Reading the interface of a minibinder and a tail fiber assembly protein

A leucine sits beside two lysines on a helix of the target, a Caudovirales tail fiber assembly family protein, placing a greasy surface next to positive charge. The starting design, a 75-residue minibinder, rests against this helix and pairs a short strand with one of the target's.

Target sequence: MDRYFYSQKENGFFTDLNKAPSDAVEITTDEWLSLLDGQDNGMKIVSNQEGYPVLTEQPPLSKENLIALAELKKGKLINEANEHMNSRQWPGKAAIGRLKGEELAQYNLWLDYLDALELVDSSSAPDIEWPTPPAVQAR

Starting binder: SSYEETLERVARILGSEREGELAMAAVEDLRENGEDDSEESIIRAIRRVQARDDERILVISNLPEMIELLKELLN

The predicted pose of the binder on its target:
Amino acid sequence: MDRYFYSQKENGFFTDLNKAPSDAVEITTDEWLSLLDGQDNGMKIVSNQEGYPVLTEQPPLSKENLIALAELKKGKLINEANEHMNSRQWPGKAAIGRLKGEELAQYNLWLDYLDALELVDSSSAPDIEWPTPPAVQAR
Amino acid sequence: SSYEETLERVARILGSEREGELAMAAVEDLRENGEDDSEESIIRAIRRVQARDDERILVISNLPEMIELLKELLN
Repeated sequence: MDRYFYSQKENGFFTDLNKAPSDAVEITTDEWLSLLDGQDNGMKIVSNQEGYPVLTEQPPLSKENLIALAELKKGKLINEANEHMNSRQWPGKAAIGRLKGEELAQYNLWLDYLDALELVDSSSAPDIEWPTPPAVQAR
Repeated sequence: SSYEETLERVARILGSEREGELAMAAVEDLRENGEDDSEESIIRAIRRVQARDDERILVISNLPEMIELLKELLN
């Protein structure tokens, strides 16, 4: 028999009464499934005044969170660009005149990409035009 | 350090250290299973990671936000 408990204090569900906090309330299997379905469809699970879980509208992402997501992306792209160039020893080869031809041309393109990334203003999120890496998408 | 740095940023975005850890585990799970970044795949990974905790099933404060975050971490 499947039993489900919700704790407002822990903000979580439990399936074992012995592990559920003292504030936990029991919900039905139908309520459990309905809550999960609502969450999967973009609703938020919150506690009502009686400590029972209910669905409510999900507020849109804040400007602060959009900026934080953009900062995460910017940092990741910068790290990947540096890894691409460093793993090929391009900076060291360029410094001693050993980088030539097609590799030198690629190194210059990647430096331009890095410069463009550094100019990205995360505070403009979500309206950001992300530069595209040379030849291959970073992934 | 790279993992810890990413976790700190993720936890700040999600507003929860536990949700941050769940998100990092979900990324790892998706990579290990060779899954894509579709919403369906991400939700399944989140549910698999939630099921690993035999004491508590964590409530996710903002699933759309977590999905977008996981897409960014995978790409």

None of these binders has been made or tested; every structure and binding effect is a computed prediction. Each variant is built on the best design so far and compared with it, and all mutations are in the binder.

Q: Which direction does the predicted affinity move with R9Q?

A: Sharply upward, and the mutation is carried forward. In the binder's first helix, both arginine and glutamine lie against target Leu72. Removing a positive charge near the target's lysines may help, and binder Leu69 now reaches target Leu72 too.

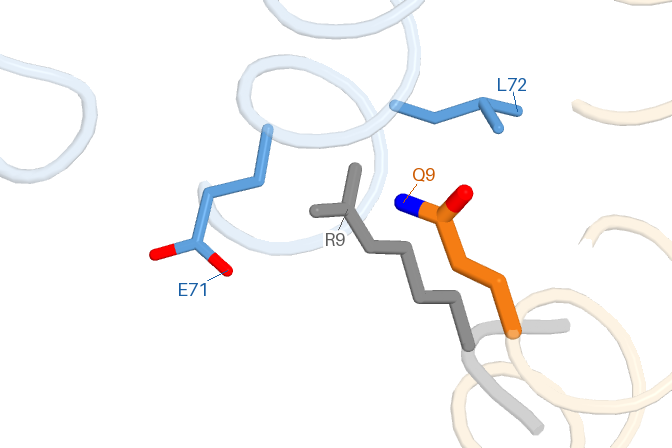
R9Q beside target Glu71 and Leu72, with the old side chain gray, the new one orange and target residues blue. Each close-up shows one of several predicted models, with close polar atoms joined by dashes; only those that persist from model to model count as bonds in the text.

Q: Does R47V compromise recognition of the target?

A: Yes, predicted recognition suffers badly. Arg47, in the binder's third helix, forms a salt bridge with target Asp40. Short, uncharged valine makes no lasting contact, which probably explains the loss.

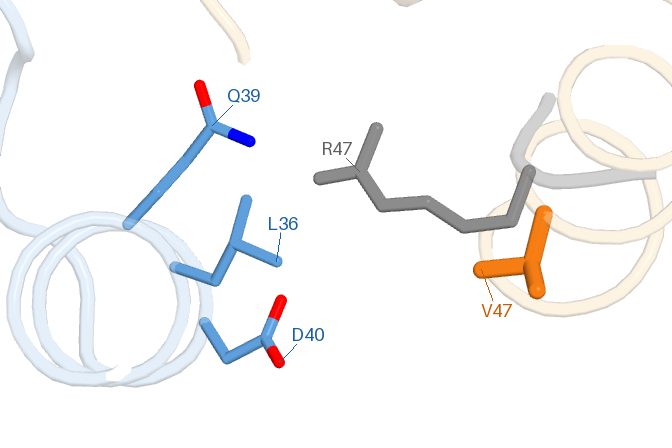
R47V with target Leu36, Gln39 and Asp40.

Q: Is binding worse or better with S1D, L58T and E65T?

A: Much worse, by prediction. Binder position 1 stays off the target, and strand position 58 loses a faint touch on target Asn11. In the binder's fourth helix, Thr65 keeps glutamate's contacts with target Leu61 and Asn65. Binder Val59 loses its backbone hydrogen bond to target Asn11, but no single mutation can be blamed.

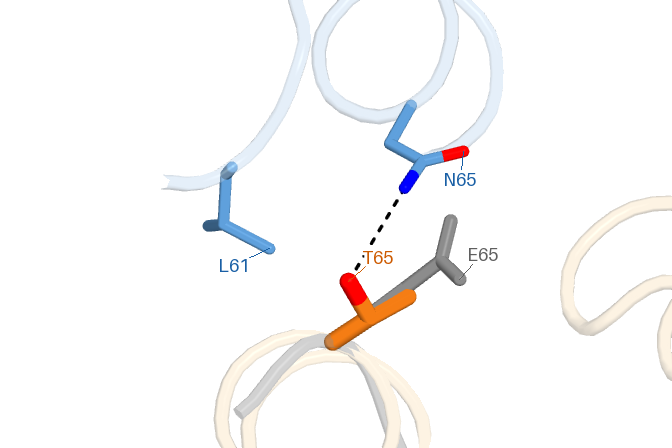
E65T with target Leu61 and Asn65.

Q: Is binding better after I13Q, I60Q and N62Y, or not?

A: It is predicted to be far worse. Beforehand, the binder's first-helix Ile13 lies against target Ala68 and Leu72, while its loop residues Ile60 and Asn62 respectively graze target Gln39 and hydrogen-bond to target Asn65. The variant cannot be placed reliably on the target, so its contacts and the cause are unknown.

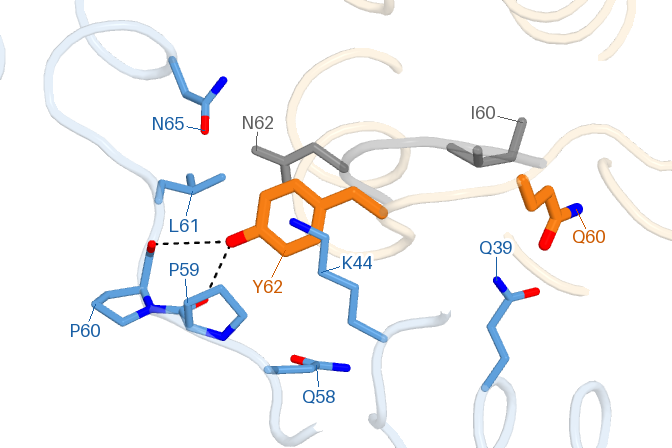
N62Y and I60Q near target Gln39, Gln58, Leu61 and Asn65.

Q: Would R18V disrupt binding?

A: Yes, modelled binding weakens. Arg18, in the binder's second helix, pairs with target Glu10. Valine cannot form that salt bridge, the likely reason for the decline.

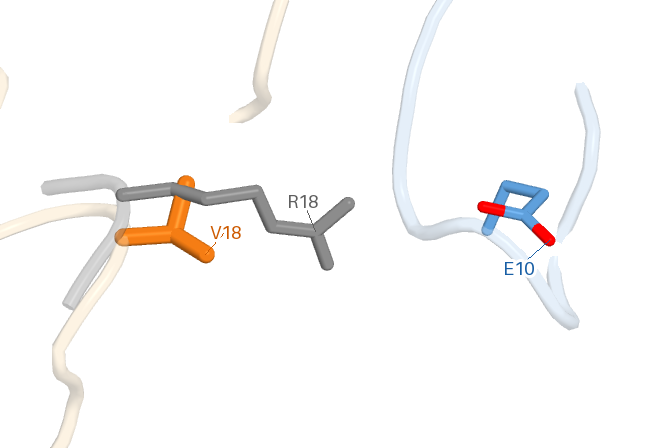
R18V with target Glu10.

Q: Which way does the computed affinity move with E72Y?

A: Steeply downward. Glu72, in the binder's fourth helix, touches target Leu72 and Lys73 and holds target Lys76 through a salt bridge and a backbone hydrogen bond. Tyrosine meets only target Leu69 and Lys73, suggesting that its ring fits poorly.

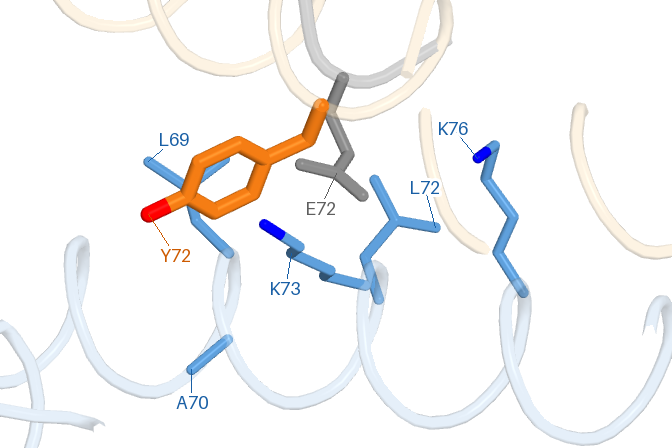
E72Y with target Leu69, Leu72, Lys73 and Lys76.

Q: Does N75D compromise recognition?

A: Yes, recognition is predicted to decline. The binder's last residue only brushes target Lys76 and Glu80 in either form. Repulsion from that glutamate is possible, but such faint contacts settle little.

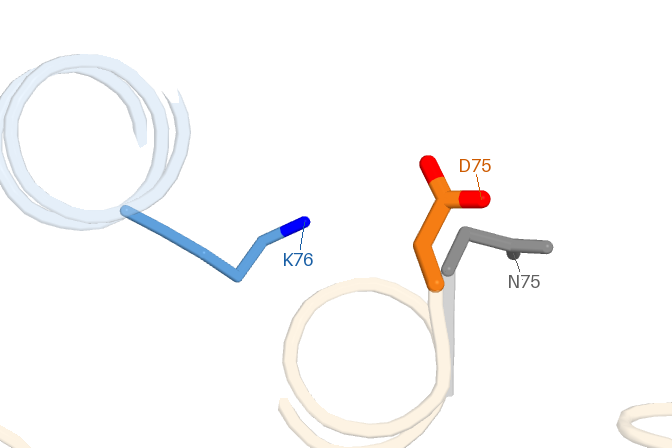
N75D with target Lys76.

Q: Is binding worse or better with L73Q?

A: Neither; expected binding is about the same, and leucine stays. In the binder's fourth helix, Leu73 rests on target Leu72, whereas glutamine only skims that residue and target Lys76. This particular contact seems dispensable.

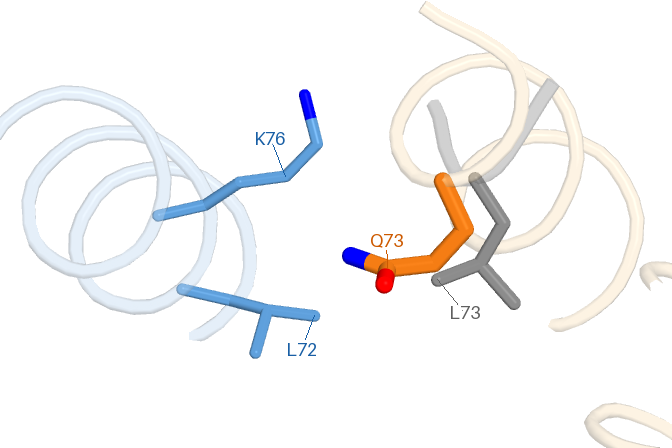
L73Q with target Leu72 and Lys76.

Q: Is binding better after E65D, or not?

A: No, the prediction is far worse. Binder Asp65 still touches target Leu61 and hydrogen-bonds to target Asn65. The shorter side chain may shift the binder, whose Ile13 and Pro64 lose contact with target Leu72 and Gln58, respectively.

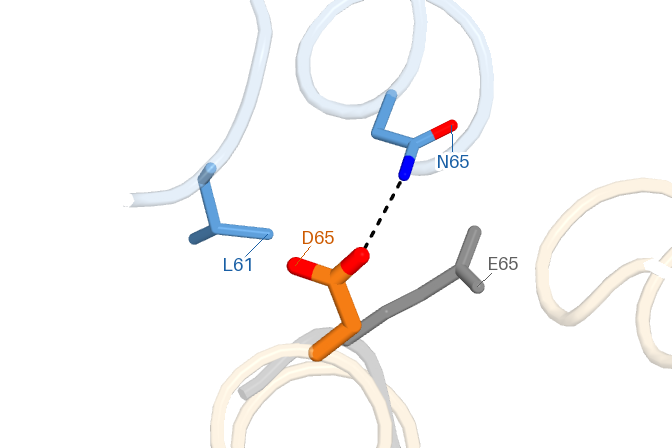
E65D with target Leu61 and Asn65.

Q: Would E72D disrupt binding?

A: Yes, binding is expected to weaken. Aspartate keeps the charge and the contact with target Lys73, but loses target Leu72 and both bonds to target Lys76. It probably lacks the reach to replace glutamate.

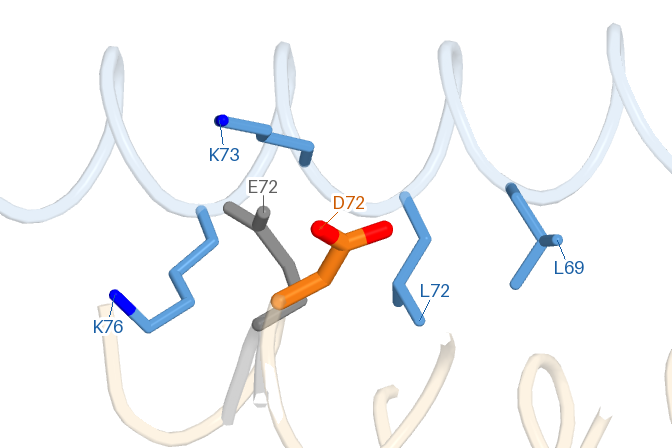
E72D with target Leu69, Leu72, Lys73 and Lys76.

Q: Where does the predicted affinity go with S1N, L58F and E72K?

A: It stays roughly put, and none is kept. Binder Asn1 remains off the target, and binder Phe58 grazes target Asn11 and Gly12. Binder Lys72 meets target Leu69 and Lys73, giving up target Leu72 and Lys76. New contacts elsewhere, including binder Val10 on target Leu72, may compensate.

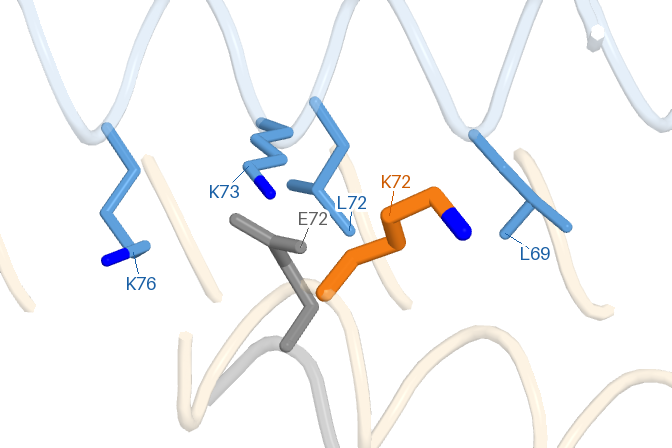
E72K with target Leu69, Leu72, Lys73 and Lys76.

Q: Does E72I compromise recognition?

A: No, predicted recognition improves, and E72I joins R9Q in the best design so far. Isoleucine gives up the salt bridge but keeps the backbone hydrogen bond to target Lys76, and it touches target Leu69 as well as Leu72 and Lys73. Covering both leucines with a nonpolar side chain apparently outweighs the lost charge pair.

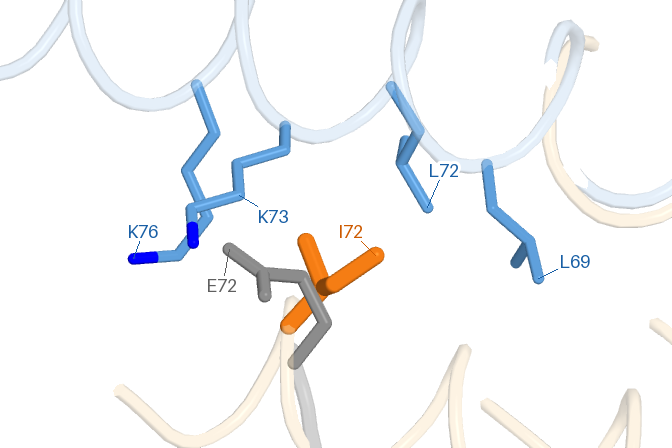
E72I with target Leu69, Leu72, Lys73 and Lys76.

Q: Is binding worse or better with I72L?

A: Far worse, as modelled. The new leucine touches target Leu72, Lys73 and Lys76, but loses target Leu69 and the backbone hydrogen bond. Binder Leu69 and Leu73 also come away from target Leu72. Leucine and isoleucine differ only in branching, so shape seems to matter beyond greasiness.

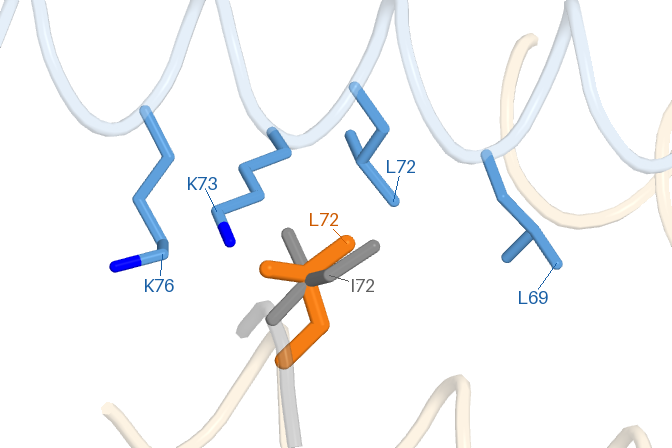
I72L with target Leu69, Leu72, Lys73 and Lys76.

Q: Is binding better after E55D, or not?

A: Not better; computed binding is essentially unchanged, and glutamate stays. This binder loop residue lies against target Lys19 either way, and aspartate adds a salt bridge. Competition from water may limit its value.

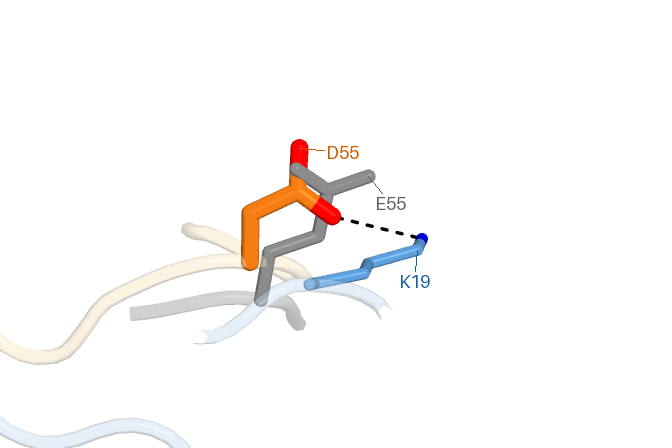
E55D with target Lys19.

Q: Would L58Y disrupt binding?

A: No, predicted binding looks undisturbed, though tyrosine is not kept. Like leucine, it skims target Glu10, Asn11 and Gly12, and it also brushes target Phe14. The binder gains backbone hydrogen bonds with target Thr15 and loses salt bridges to target Glu10, perhaps an even trade.

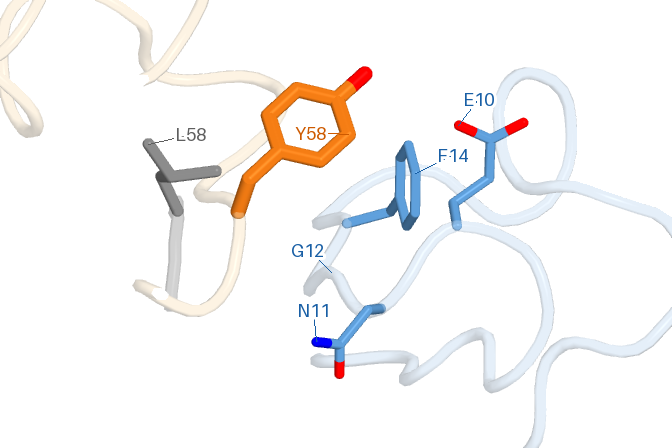
L58Y with target Glu10, Asn11, Gly12 and Phe14.

Q: Which direction does the expected affinity move with D54P, E65L and L69I?

A: Upward, and all three are kept. In a binder loop, Pro54 grazes target Thr15, where aspartate had no stable contact. Binder Leu65 trades a hydrogen bond for packing across target Leu61, Asn65 and Leu69. A turn further along, binder Ile69 keeps target Leu72 but lets go of target Leu69. Nonpolar coverage and a stiffer loop may both help, but their effects cannot be separated.

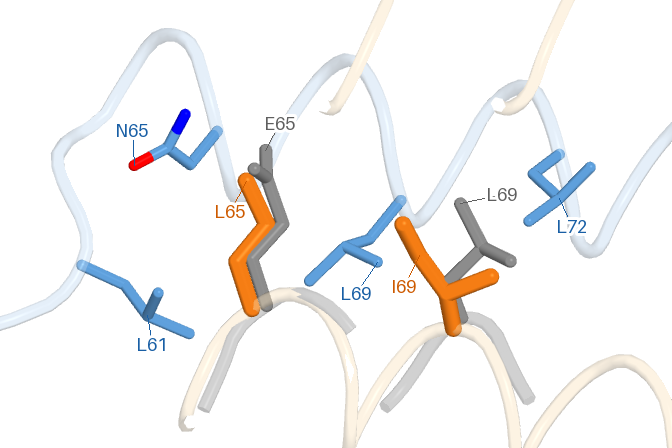
E65L and L69I with target Leu61, Asn65, Leu69 and Leu72.

The best design overall carries R9Q, D54P, E65L, L69I and E72I. Its interface is modelled with confidence, and it is predicted to bind far better than the start.

Its sequence: SSYEETLEQVARILGSEREGELAMAAVEDLRENGEDDSEESIIRAIRRVQARDPERILVISNLPLMIEILKILLN

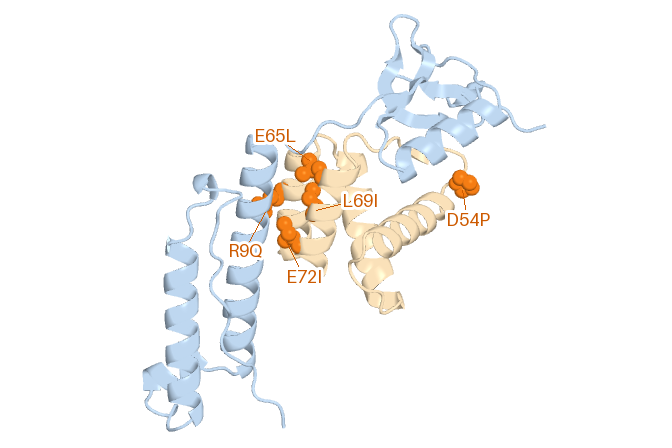
The whole complex, with the target pale blue, the binder pale orange and side chains that differ from the start as orange spheres.

The predictions favor a binder that covers target Leu61, Ala68, Leu69 and Leu72 with well-fitted, mostly uncharged side chains. On the binder, that means glutamine over arginine at 9 and isoleucine at 72, with Ile13 alongside. Binder Leu65, Ile69 and Pro54 are supported only as a group. Elsewhere, the predictions favor binder arginines at 18 and 47, facing target Glu10 and Asp40, while binder residues 55, 57 and 59 pair their backbones with target Thr15, Phe13 and Asn11.

Binder positions 55, 58 and 73 appear to tolerate some change. The predictions argue against valine in place of either arginine, aspartate at 65 or 75, and tyrosine, aspartate or leucine at 72, where even a small change of shape can be costly.